Recognition of a nuclear hormone receptor by an antibody Fv

An isoleucine projecting from a loop was the landmark of this site on nuclear hormone receptor-like 1 from Rhabditida. Several side chains of the starting antibody Fv gathered around it. All structures and effects described here were predicted by computation, and none was checked by experiment.

Target sequence: MPSYMEDGQVCVVCGDTATGLHYRAITCEGCKGFFRRTSQRHISYICKAEEKCEINKQTRNVCQRCRYLKCIEAGMSADLVLNEEERVQKTRTDQRKS

Starting Fv: VH: QVQLQESGPGLVKPSETLSLTCTVSGFSDSNSQWHWVRQAPGKGLEWLGVIDYEGKTKYNTPFTSRLTISVDTSKNQFSLKLSSVTAADTAVYYCARDYYNVIEHWGQGTLVTVSS VL: EIVLTQSPDFQSVTPKEKVTITCRASQSVINLLHWYQQKPDQSPKLLIKHASKRESGIPSRFSGSGSGTDFTLTINSLEAEDAATYYCQQSFSYLWTFGQGTKLEIK

Structure prediction before any mutation:
Amino acid sequence: MPSYMEDGQVCVVCGDTATGLHYRAITCEGCKGFFRRTSQRHISYICKAEEKCEINKQTRNVCQRCRYLKCIEAGMSADLVLNEEERVQKTRTDQRKS
Amino acid sequence: QVQLQESGPGLVKPSETLSLTCTVSGFSDSNSQWHWVRQAPGKGLEWLGVIDYEGKTKYNTPFTSRLTISVDTSKNQFSLKLSSVTAADTAVYYCARDYYNVIEHWGQGTLVTVSS
Amino acid sequence: EIVLTQSPDFQSVTPKEKVTITCRASQSVINLLHWYQQKPDQSPKLLIKHASKRESGIPSRFSGSGSGTDFTLTINSLEAEDAATYYCQQSFSYLWTFGQGTKLEIK
């Protein structure tokens, strides 16, 4: 647990136990992974309802659209996901050439 | 390269159903969403609705009772049906590919005129 | 419904000038605001996505900025080929909306 984290701090997206600052928001590992995969795979989602679905620990997998909107409203940055991916690929390529 | 081509009748009589097909060629991606957008002569762009690869749809509010968007994944086609048309439905109709919440590719558009 | 209001509606400009087009949203769209160019009798073409990311193949004289409710498309050193109508569009709501358009003409 990073030193800046307080005990009992919760994910700003779903309210599950937070694990740290991920892509500029305090989130759980689940919402971190969800946002990473969405950004890396360039996924667009459709909400079956009114784009006002309740997102909590029990419901976060019911509507991916509303979960994603809540991620970006919380300030999560797709640029940080894509820069991380780009940096890793460049490192692997450089190491193979050496 | 993804390419989109609209096809269908250019003239439709009032009260009948406007029917168009968009044929998608090139790379197929199950993460894409497919939109219909129209533009009346001399006017701005109007979003009609969207469909994903699984057939889930959303329609613009004024069209919910008249509009059907469907997909045939075996043919890489999606279609538009707009019932009970009037002269106000005369427009250029575009199909478009959404990738990561933005339209990257537009079809060439097809003019549909509603007239007796 | 999220209303996008562009300014100006029309502008006549001289080549090499800097052009600024604004788009104001009736509520926050965060960064889900995009810019398209449409030349006469052509389909729209994506210029700027997610407020500030230039699409591949778009000249560097085009740039976008803003977040929330206020967005700007800037054309530095306008060229004659840039005569077109420009639209902003939001994808924050499933009810996608476009601005009314800004027509640029070359003097």
């Amino acid at each position: 647990m990073p030193s800046y984290m307080e005990d009992g701090q919760v994910c700003v997206v779903c309210g599950d136990t937070a694990t740290g600052l991920h892509y500029r928001a305090i989130t759980c590992e689940g919402c971190k992974g969800f946002f990473r995969r969405t950004s890396q795979r360039h996924i667009s989602y459709i909400c079956k309802a009114e784009e006002k679905c309740e997102i909590n620990k029990q419901t976060r997998n019911v509507c991916q659209r509303c979960r994603y909107l809540k991620c970006i409203e919380a300030g999560m940055s797709a640029d940080l996901v894509l820069n991380e991916e780009e940096r890793v690929q460049k490192t692997r390529t450089d190491q193979r050439k050496s | 390269q993804v390419q989109l081509q609209e096809s269908g009748p250019g003239l439709v009589k009032p009260s009948e159903t406007l029917s168009l097909t968009c044929t998608v060629s090139g790379f197929s991606d199950s993460n894409s969403q497919w939109h219909w957008v129209r533009q009346a002569p001399g006017k701005g762009l109007e979003w009609l609705g969207v469909i994903d690869y699984e057939g889930k749809t959303k329609y613009n509010t004024p069209f919910t009772s008249r509009l059907t968007i469907s997909v045939d994944t075996s043919k890489n086609q999606f279609s538009l049906k707009l019932s009970s048309v009037t002269a106000a439905d005369t427009a250029v109709y575009y199909c478009a590919r959404d990738y990561y919440n933005v339209i990257e590719h537009w079809g060439q558009g097809t003019l549909v005129t509603v007239s007796s | 419904e999220i209303v996008l209001t562009q300014s100006p509606d029309f502008q006549s400009v001289t080549p090499k000038e800097k052009v600024t087009i604004t788009c104001r949203a009736s509520q926050s769209v965060i960064n889900l605001l995009h810019w398209y160019q449409q030349k006469p009798d052509q389909s729209p073409k994506l210029l700027i996505k997610h407020a500030s990311k230039r699409e591949s193949g778009i000249p560097s004289r085009f740039s976008g900025s803003g977040s929330g409710t206020d967005f700007t498309l800037t054309i530095n050193s306008l060229e004659a080929e840039d005569a077109a109508t420009y639209y902003c569009q939001q994808s924050f709501s499933y009810l996608w909306t476009f601005g009314q358009g800004t027509k640029l003409e070359i003097k």

Numbering runs sequentially along each chain. Antibody residues are marked VH or VL, and unmarked residues belong to the target. VH held the loop containing that isoleucine, I46, while VL lay mainly against the helical residues R65, L69, I72 and E73. Each design was made from and compared with the working design, the best so far.

The first mutation, VH N31D, was predicted to be tolerated. A hydrogen bond to the R41 backbone gave way to a salt bridge with R41 and packing against I43. The charge pair brought no net gain, and the asparagine stayed.

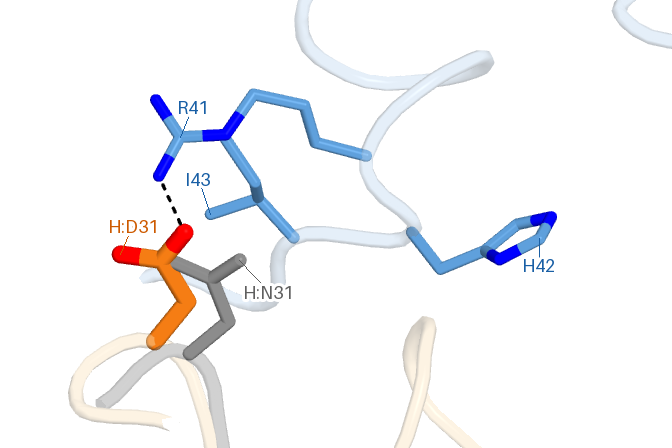
VH N31D beside R41, H42 and I43, with the old side chain gray, the new one orange and target residues blue. Dashes in these pictures mark polar contacts in a single prediction; the discussion ignores those that don't recur across predictions.

VH Y100G ranked higher and entered the working design. The tyrosine had rested against T38, S39 and H42, with hydrogen bonds to S39 and, through its backbone, to H42 and S44. Glycine kept only the H42 bond, while VH N31 gained contact with I43. These contacts hardly explain the improvement, though glycine may have relieved crowding or backbone strain.

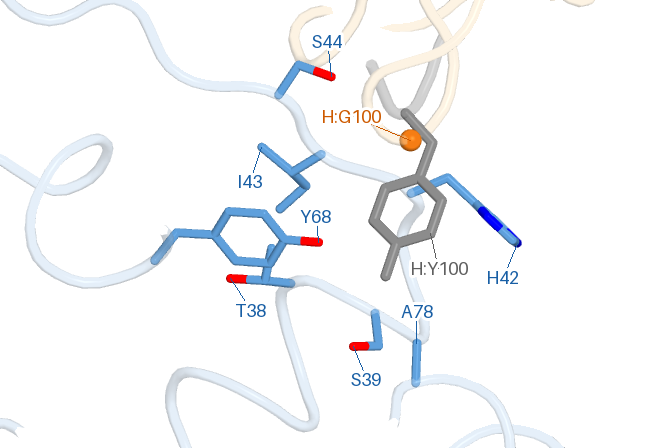
VH Y100G near T38, S39, H42 and S44.

Together, VH N101M and VL S93L were predicted to bind more weakly and were dropped. Methionine traded a hydrogen bond to R65 for packing against Y68, and leucine made fuller contact with E51. The bond from VL S91 to R65 and the salt bridge from VL K53 to D79 also disappeared. New packing may have been poor compensation for depriving R65 of polar partners.

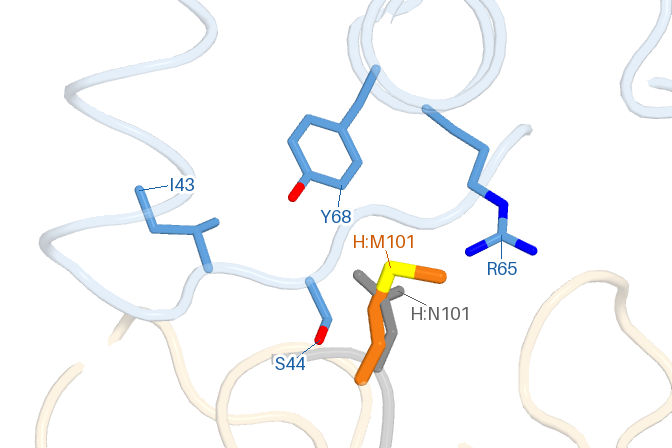
VH N101M among I43, S44, R65 and Y68.

The pair VL I30M and VL K53S left the ranking essentially unchanged and was not kept. Methionine covered I72 and E73 as isoleucine had, and serine replaced the salt bridge to D79 with a hydrogen bond.

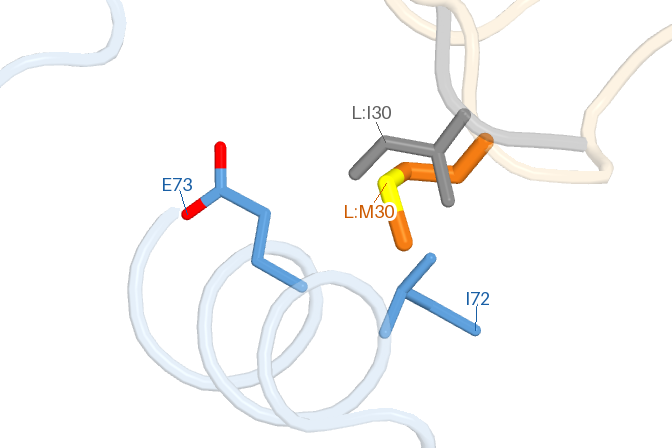
VL I30M beside I72 and E73.

Combining VL F92N with VL Y94R was predicted to be severely damaging. The aromatic residues had lain against L69, E73 and E51, their backbones bonding to R65 and E51. Losing the rings may have removed important support, but the variant could not be placed reliably, so its contacts were unknown.

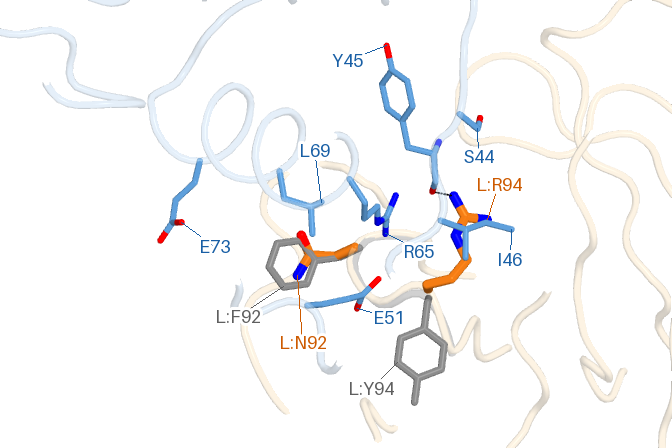
VL F92N and VL Y94R with E51, R65, L69 and E73.

A design carrying VH D52I and VL I30Y ranked far lower. The new side chains kept the old partners, I46 for the first and I72 and E73 for the second. However, R65 lost its hydrogen bonds to VH N101 and VL S91, and VL K53 switched from D79 to E86. Either mutation could have disturbed the fit.

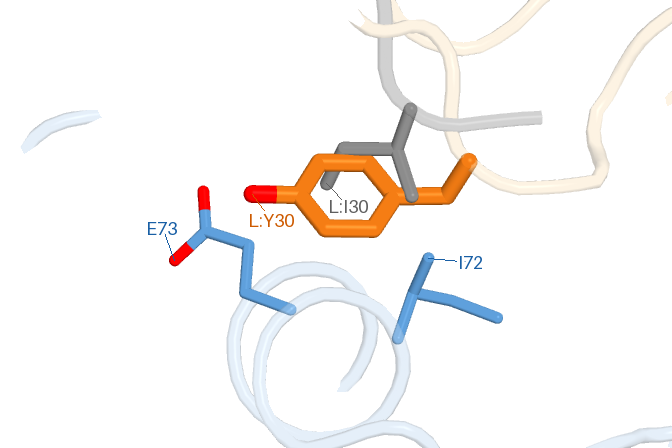
VL I30Y against I72 and E73.

VH D52Y with VL L32W was strongly disfavored by the calculation. The original residues had touched I46 and I72, respectively. Large rings may not have fitted there, although no dependable model of the complex emerged to show this.

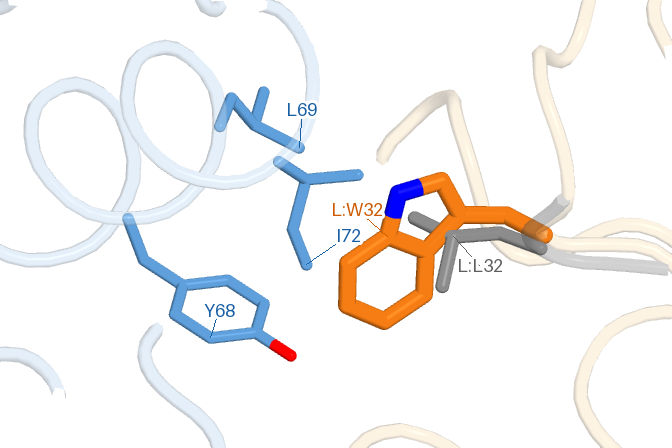
VL L32W, laid onto the earlier design's pose, near Y68, L69 and I72.

VH Y99A was predicted to be neutral and was not adopted. Alanine only grazed H42, where the ring had packed, while the VH G100 backbone gained a bond to S44. The salt bridge from VL K53 to D79 was also lost, suggesting that neither it nor the ring was essential.

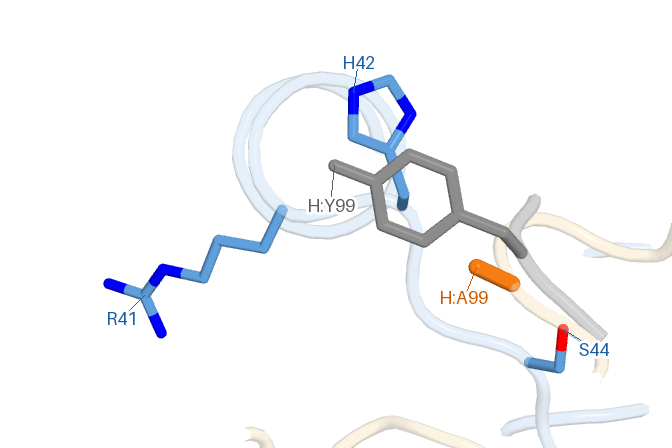
VH Y99A near R41, H42 and S44.

The mutations VH Q33W and VH K58M were predicted to destabilize the complex greatly. Glutamine had hydrogen-bonded to the backbone of S44, and lysine to that of C47 and A49. The new arrangement was too uncertain to interpret, but tryptophan may have crowded the loop, and methionine cannot supply lysine's side-chain hydrogen bonds.

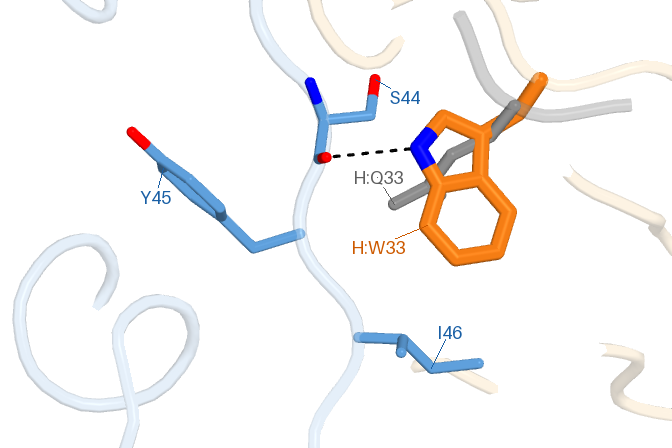
VH Q33W beside S44, Y45 and I46.

VH Q33L and VL F92R were predicted to be advantageous, and both joined VH Y100G in the working design. Leucine gave up the hydrogen bond to S44 but still packed against S44 and I46, a suitable nonpolar partner for the isoleucine. Arginine preserved phenylalanine's L69 contact and backbone bond to R65 while adding a salt bridge to E73. Nearby, VH G100 bonded to S44, VL S93 bonded to E51, and VL Y94 shifted its packing from E51 to R65. Neither mutation was tried alone, so the credit could not be divided.

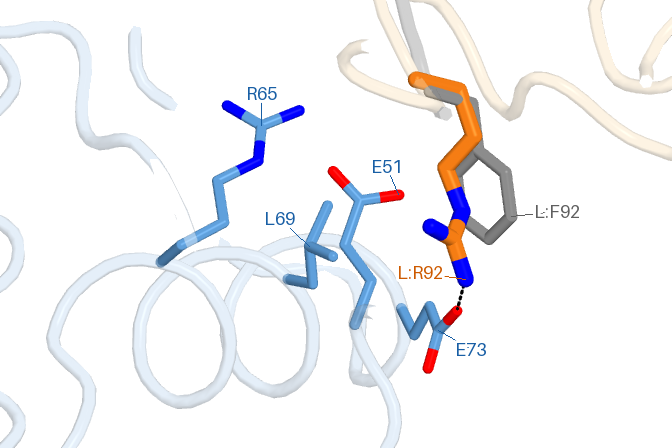
VL F92R with E51, R65, L69 and E73.

With VH Y99P, the Fv was predicted to bind much more weakly. A backbone bond to S44 replaced the packing against H42. Despite added contacts around K48 and E51, VH G100 lost its bond to H42, VH V50 left I46 and VL L32 left I72. Since alanine had been tolerated, proline's constrained backbone was a likelier cause than the missing aromatic ring.

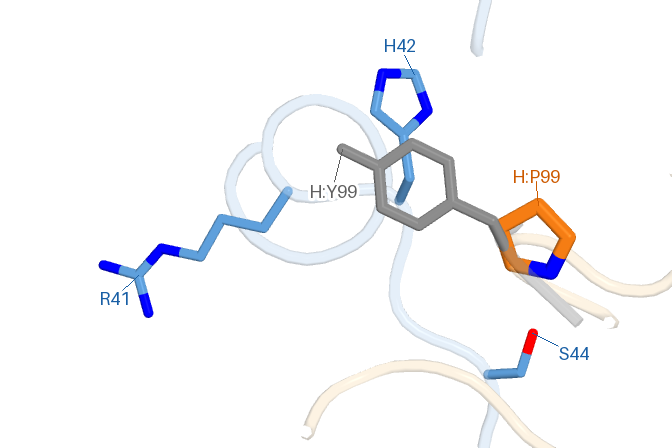
VH Y99P near R41, H42 and S44.

VH I51F plus VH N101W ranked about level with the working design, which was retained. VH position 51 remained marginal to the interface. Tryptophan lost asparagine's hydrogen bonds to R65 and Y68, but spread across S44, R65, Y68 and L69 and bonded to the I43 backbone, perhaps an even exchange.

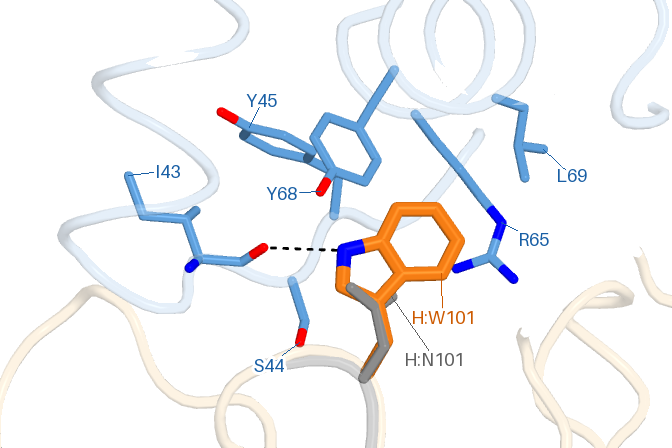
VH N101W among I43, S44, R65, Y68 and L69.

Pairing VH S32A with VH K58R made no clear difference to the prediction, and neither was kept. VH position 32 had no lasting target contact before or after. Arginine reproduced lysine's contacts with I46, C47 and A49 and also reached E51.

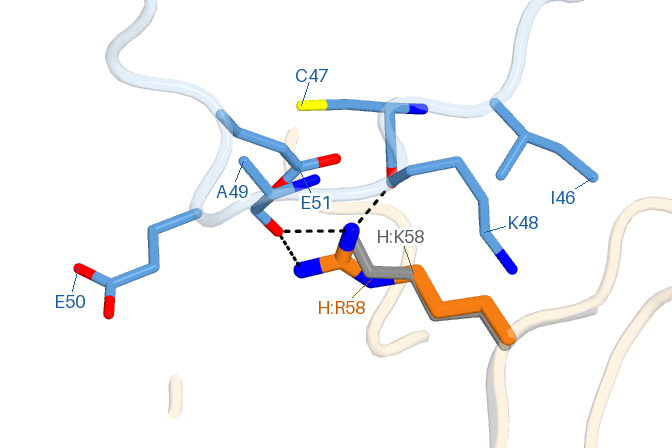
VH K58R beside the target loop from I46 to E51.

VH K58R alone was predicted to be tolerated, without earning a place in the working design. Both long, basic side chains lay along I46 and donated hydrogen bonds to the C47 and A49 backbone, which probably made them interchangeable.

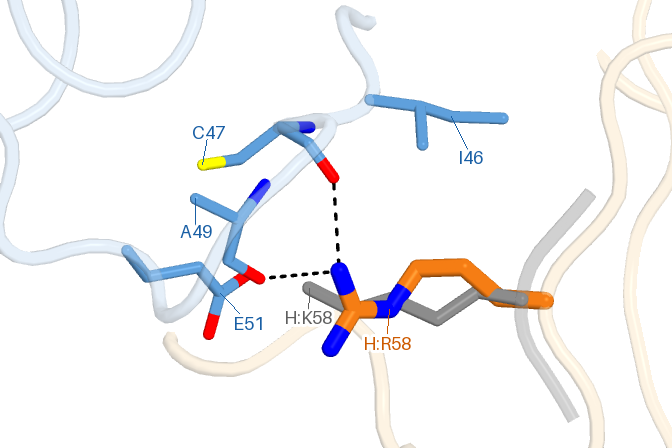
VH K58R with I46, C47, A49 and E51.

VH K58R together with VL I30L was neither favored nor disfavored, and the working design stood. Arginine again held the loop, and leucine took over the contacts with I72 and E73. VL L32 lost touch with I72 and VL R92 lost its salt bridge to E73, so that charge pair appeared dispensable.

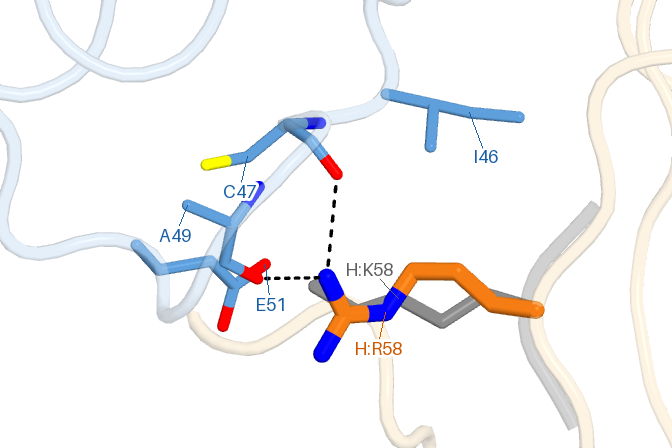
VH K58R near I46, C47, A49 and E51.

The combination of VH K56F and VH D98M was predicted to destabilize the complex. Phenylalanine still lay against I46 and K48 but lacked lysine's bond to the I46 backbone. Methionine replaced aspartate's hydrogen bond to S44 with packing and a backbone bond. The Fv shifted and VH V50 lost contact with I46, suggesting that one or both polar side chains had helped to position it.

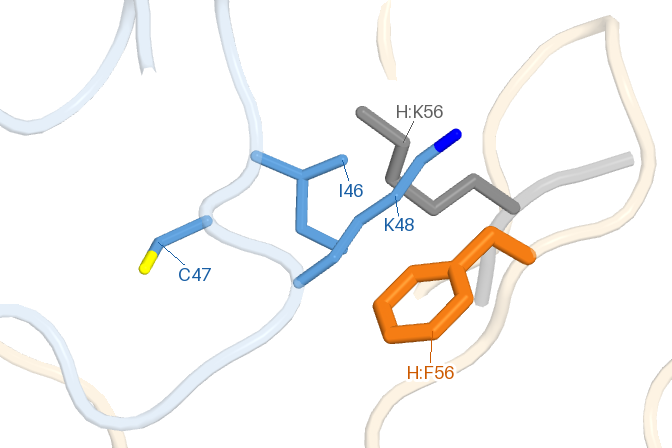
VH K56F beside I46, C47 and K48.

VH L33E ranked far lower. Glutamate retained contact with S44 and I46 and added Y45, but the bonds from VH G100 to S44 and VL S93 to E51 vanished. Because the similarly sized glutamine had been accommodated here, the likely cost was burying a charge beside I46.

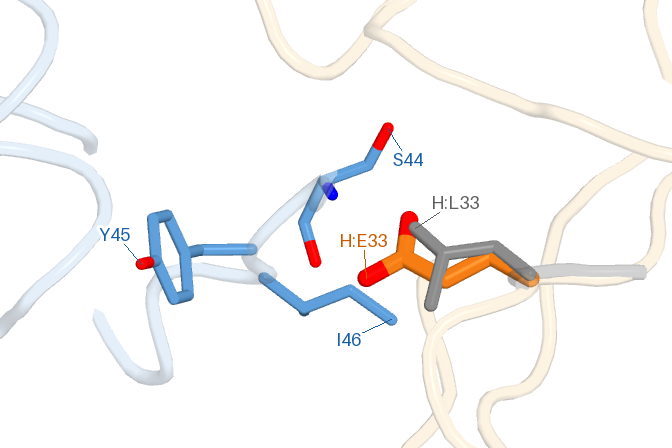
VH L33E against S44, Y45 and I46.

VH N101V was disfavored by the calculation. Valine kept the backbone bond to S44 and touched Y68, but asparagine's bonds to R65 and Y68 were lost, as was the bond from VH G100 to S44. Like methionine, it may have lacked the broad contact with which tryptophan offset such losses.

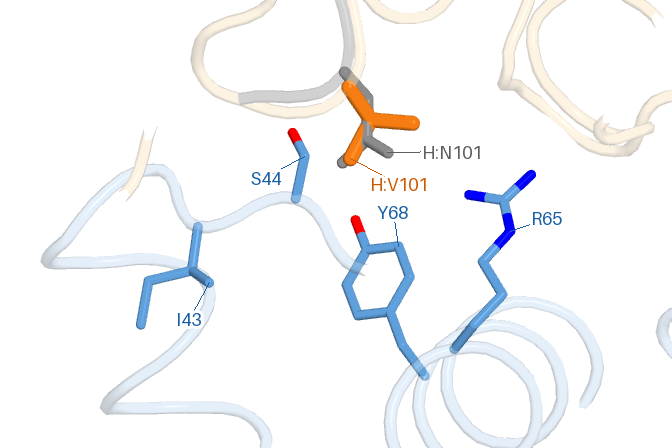
VH N101V among I43, S44, R65 and Y68.

The best design overall carried VH Q33L, VH Y100G and VL F92R. It ranked far above the starting Fv, and its interface was predicted with confidence.

Final Fv: VH: QVQLQESGPGLVKPSETLSLTCTVSGFSDSNSLWHWVRQAPGKGLEWLGVIDYEGKTKYNTPFTSRLTISVDTSKNQFSLKLSSVTAADTAVYYCARDYGNVIEHWGQGTLVTVSS VL: EIVLTQSPDFQSVTPKEKVTITCRASQSVINLLHWYQQKPDQSPKLLIKHASKRESGIPSRFSGSGSGTDFTLTINSLEAEDAATYYCQQSRSYLWTFGQGTKLEIK

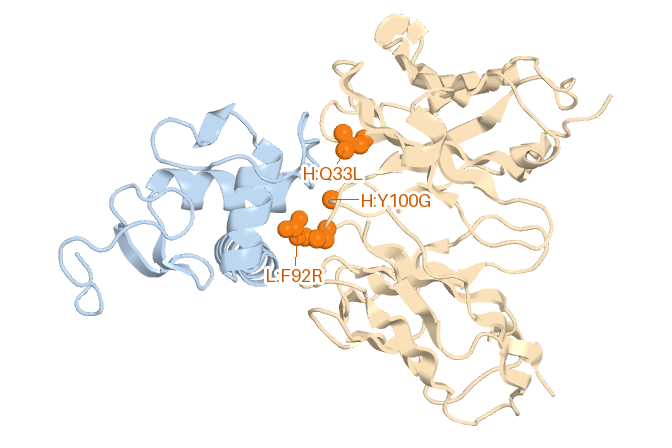
The final complex, with the target pale blue, the Fv pale orange and side chains that differ from the start as orange spheres.

The predictions favored a binder that enclosed I46 while hydrogen-bonding to the loop around it. This meant an uncharged, medium-sized residue such as leucine at VH 33, lysine or arginine at VH 58, and retention of VH K56 and VH D98. Near H42, backbone geometry seemed to matter more than bulk, with glycine preferred at VH 100. On the helical surface, they favored hydrogen-bond partners for R65, notably asparagine at VH 101, where tryptophan was also tolerated. Aliphatic or methionine side chains suited VL 30 beside I72, and arginine suited VL 92 near L69 and E73.

The predictions argued against glutamate at VH 33, proline at VH 99 and valine at VH 101. On the less certain evidence of paired mutations, they also disfavored large rings at VH 33, VH 52, VH 56, VL 30 and VL 32, and replacing both aromatics at VL 92 and VL 94 with polar residues.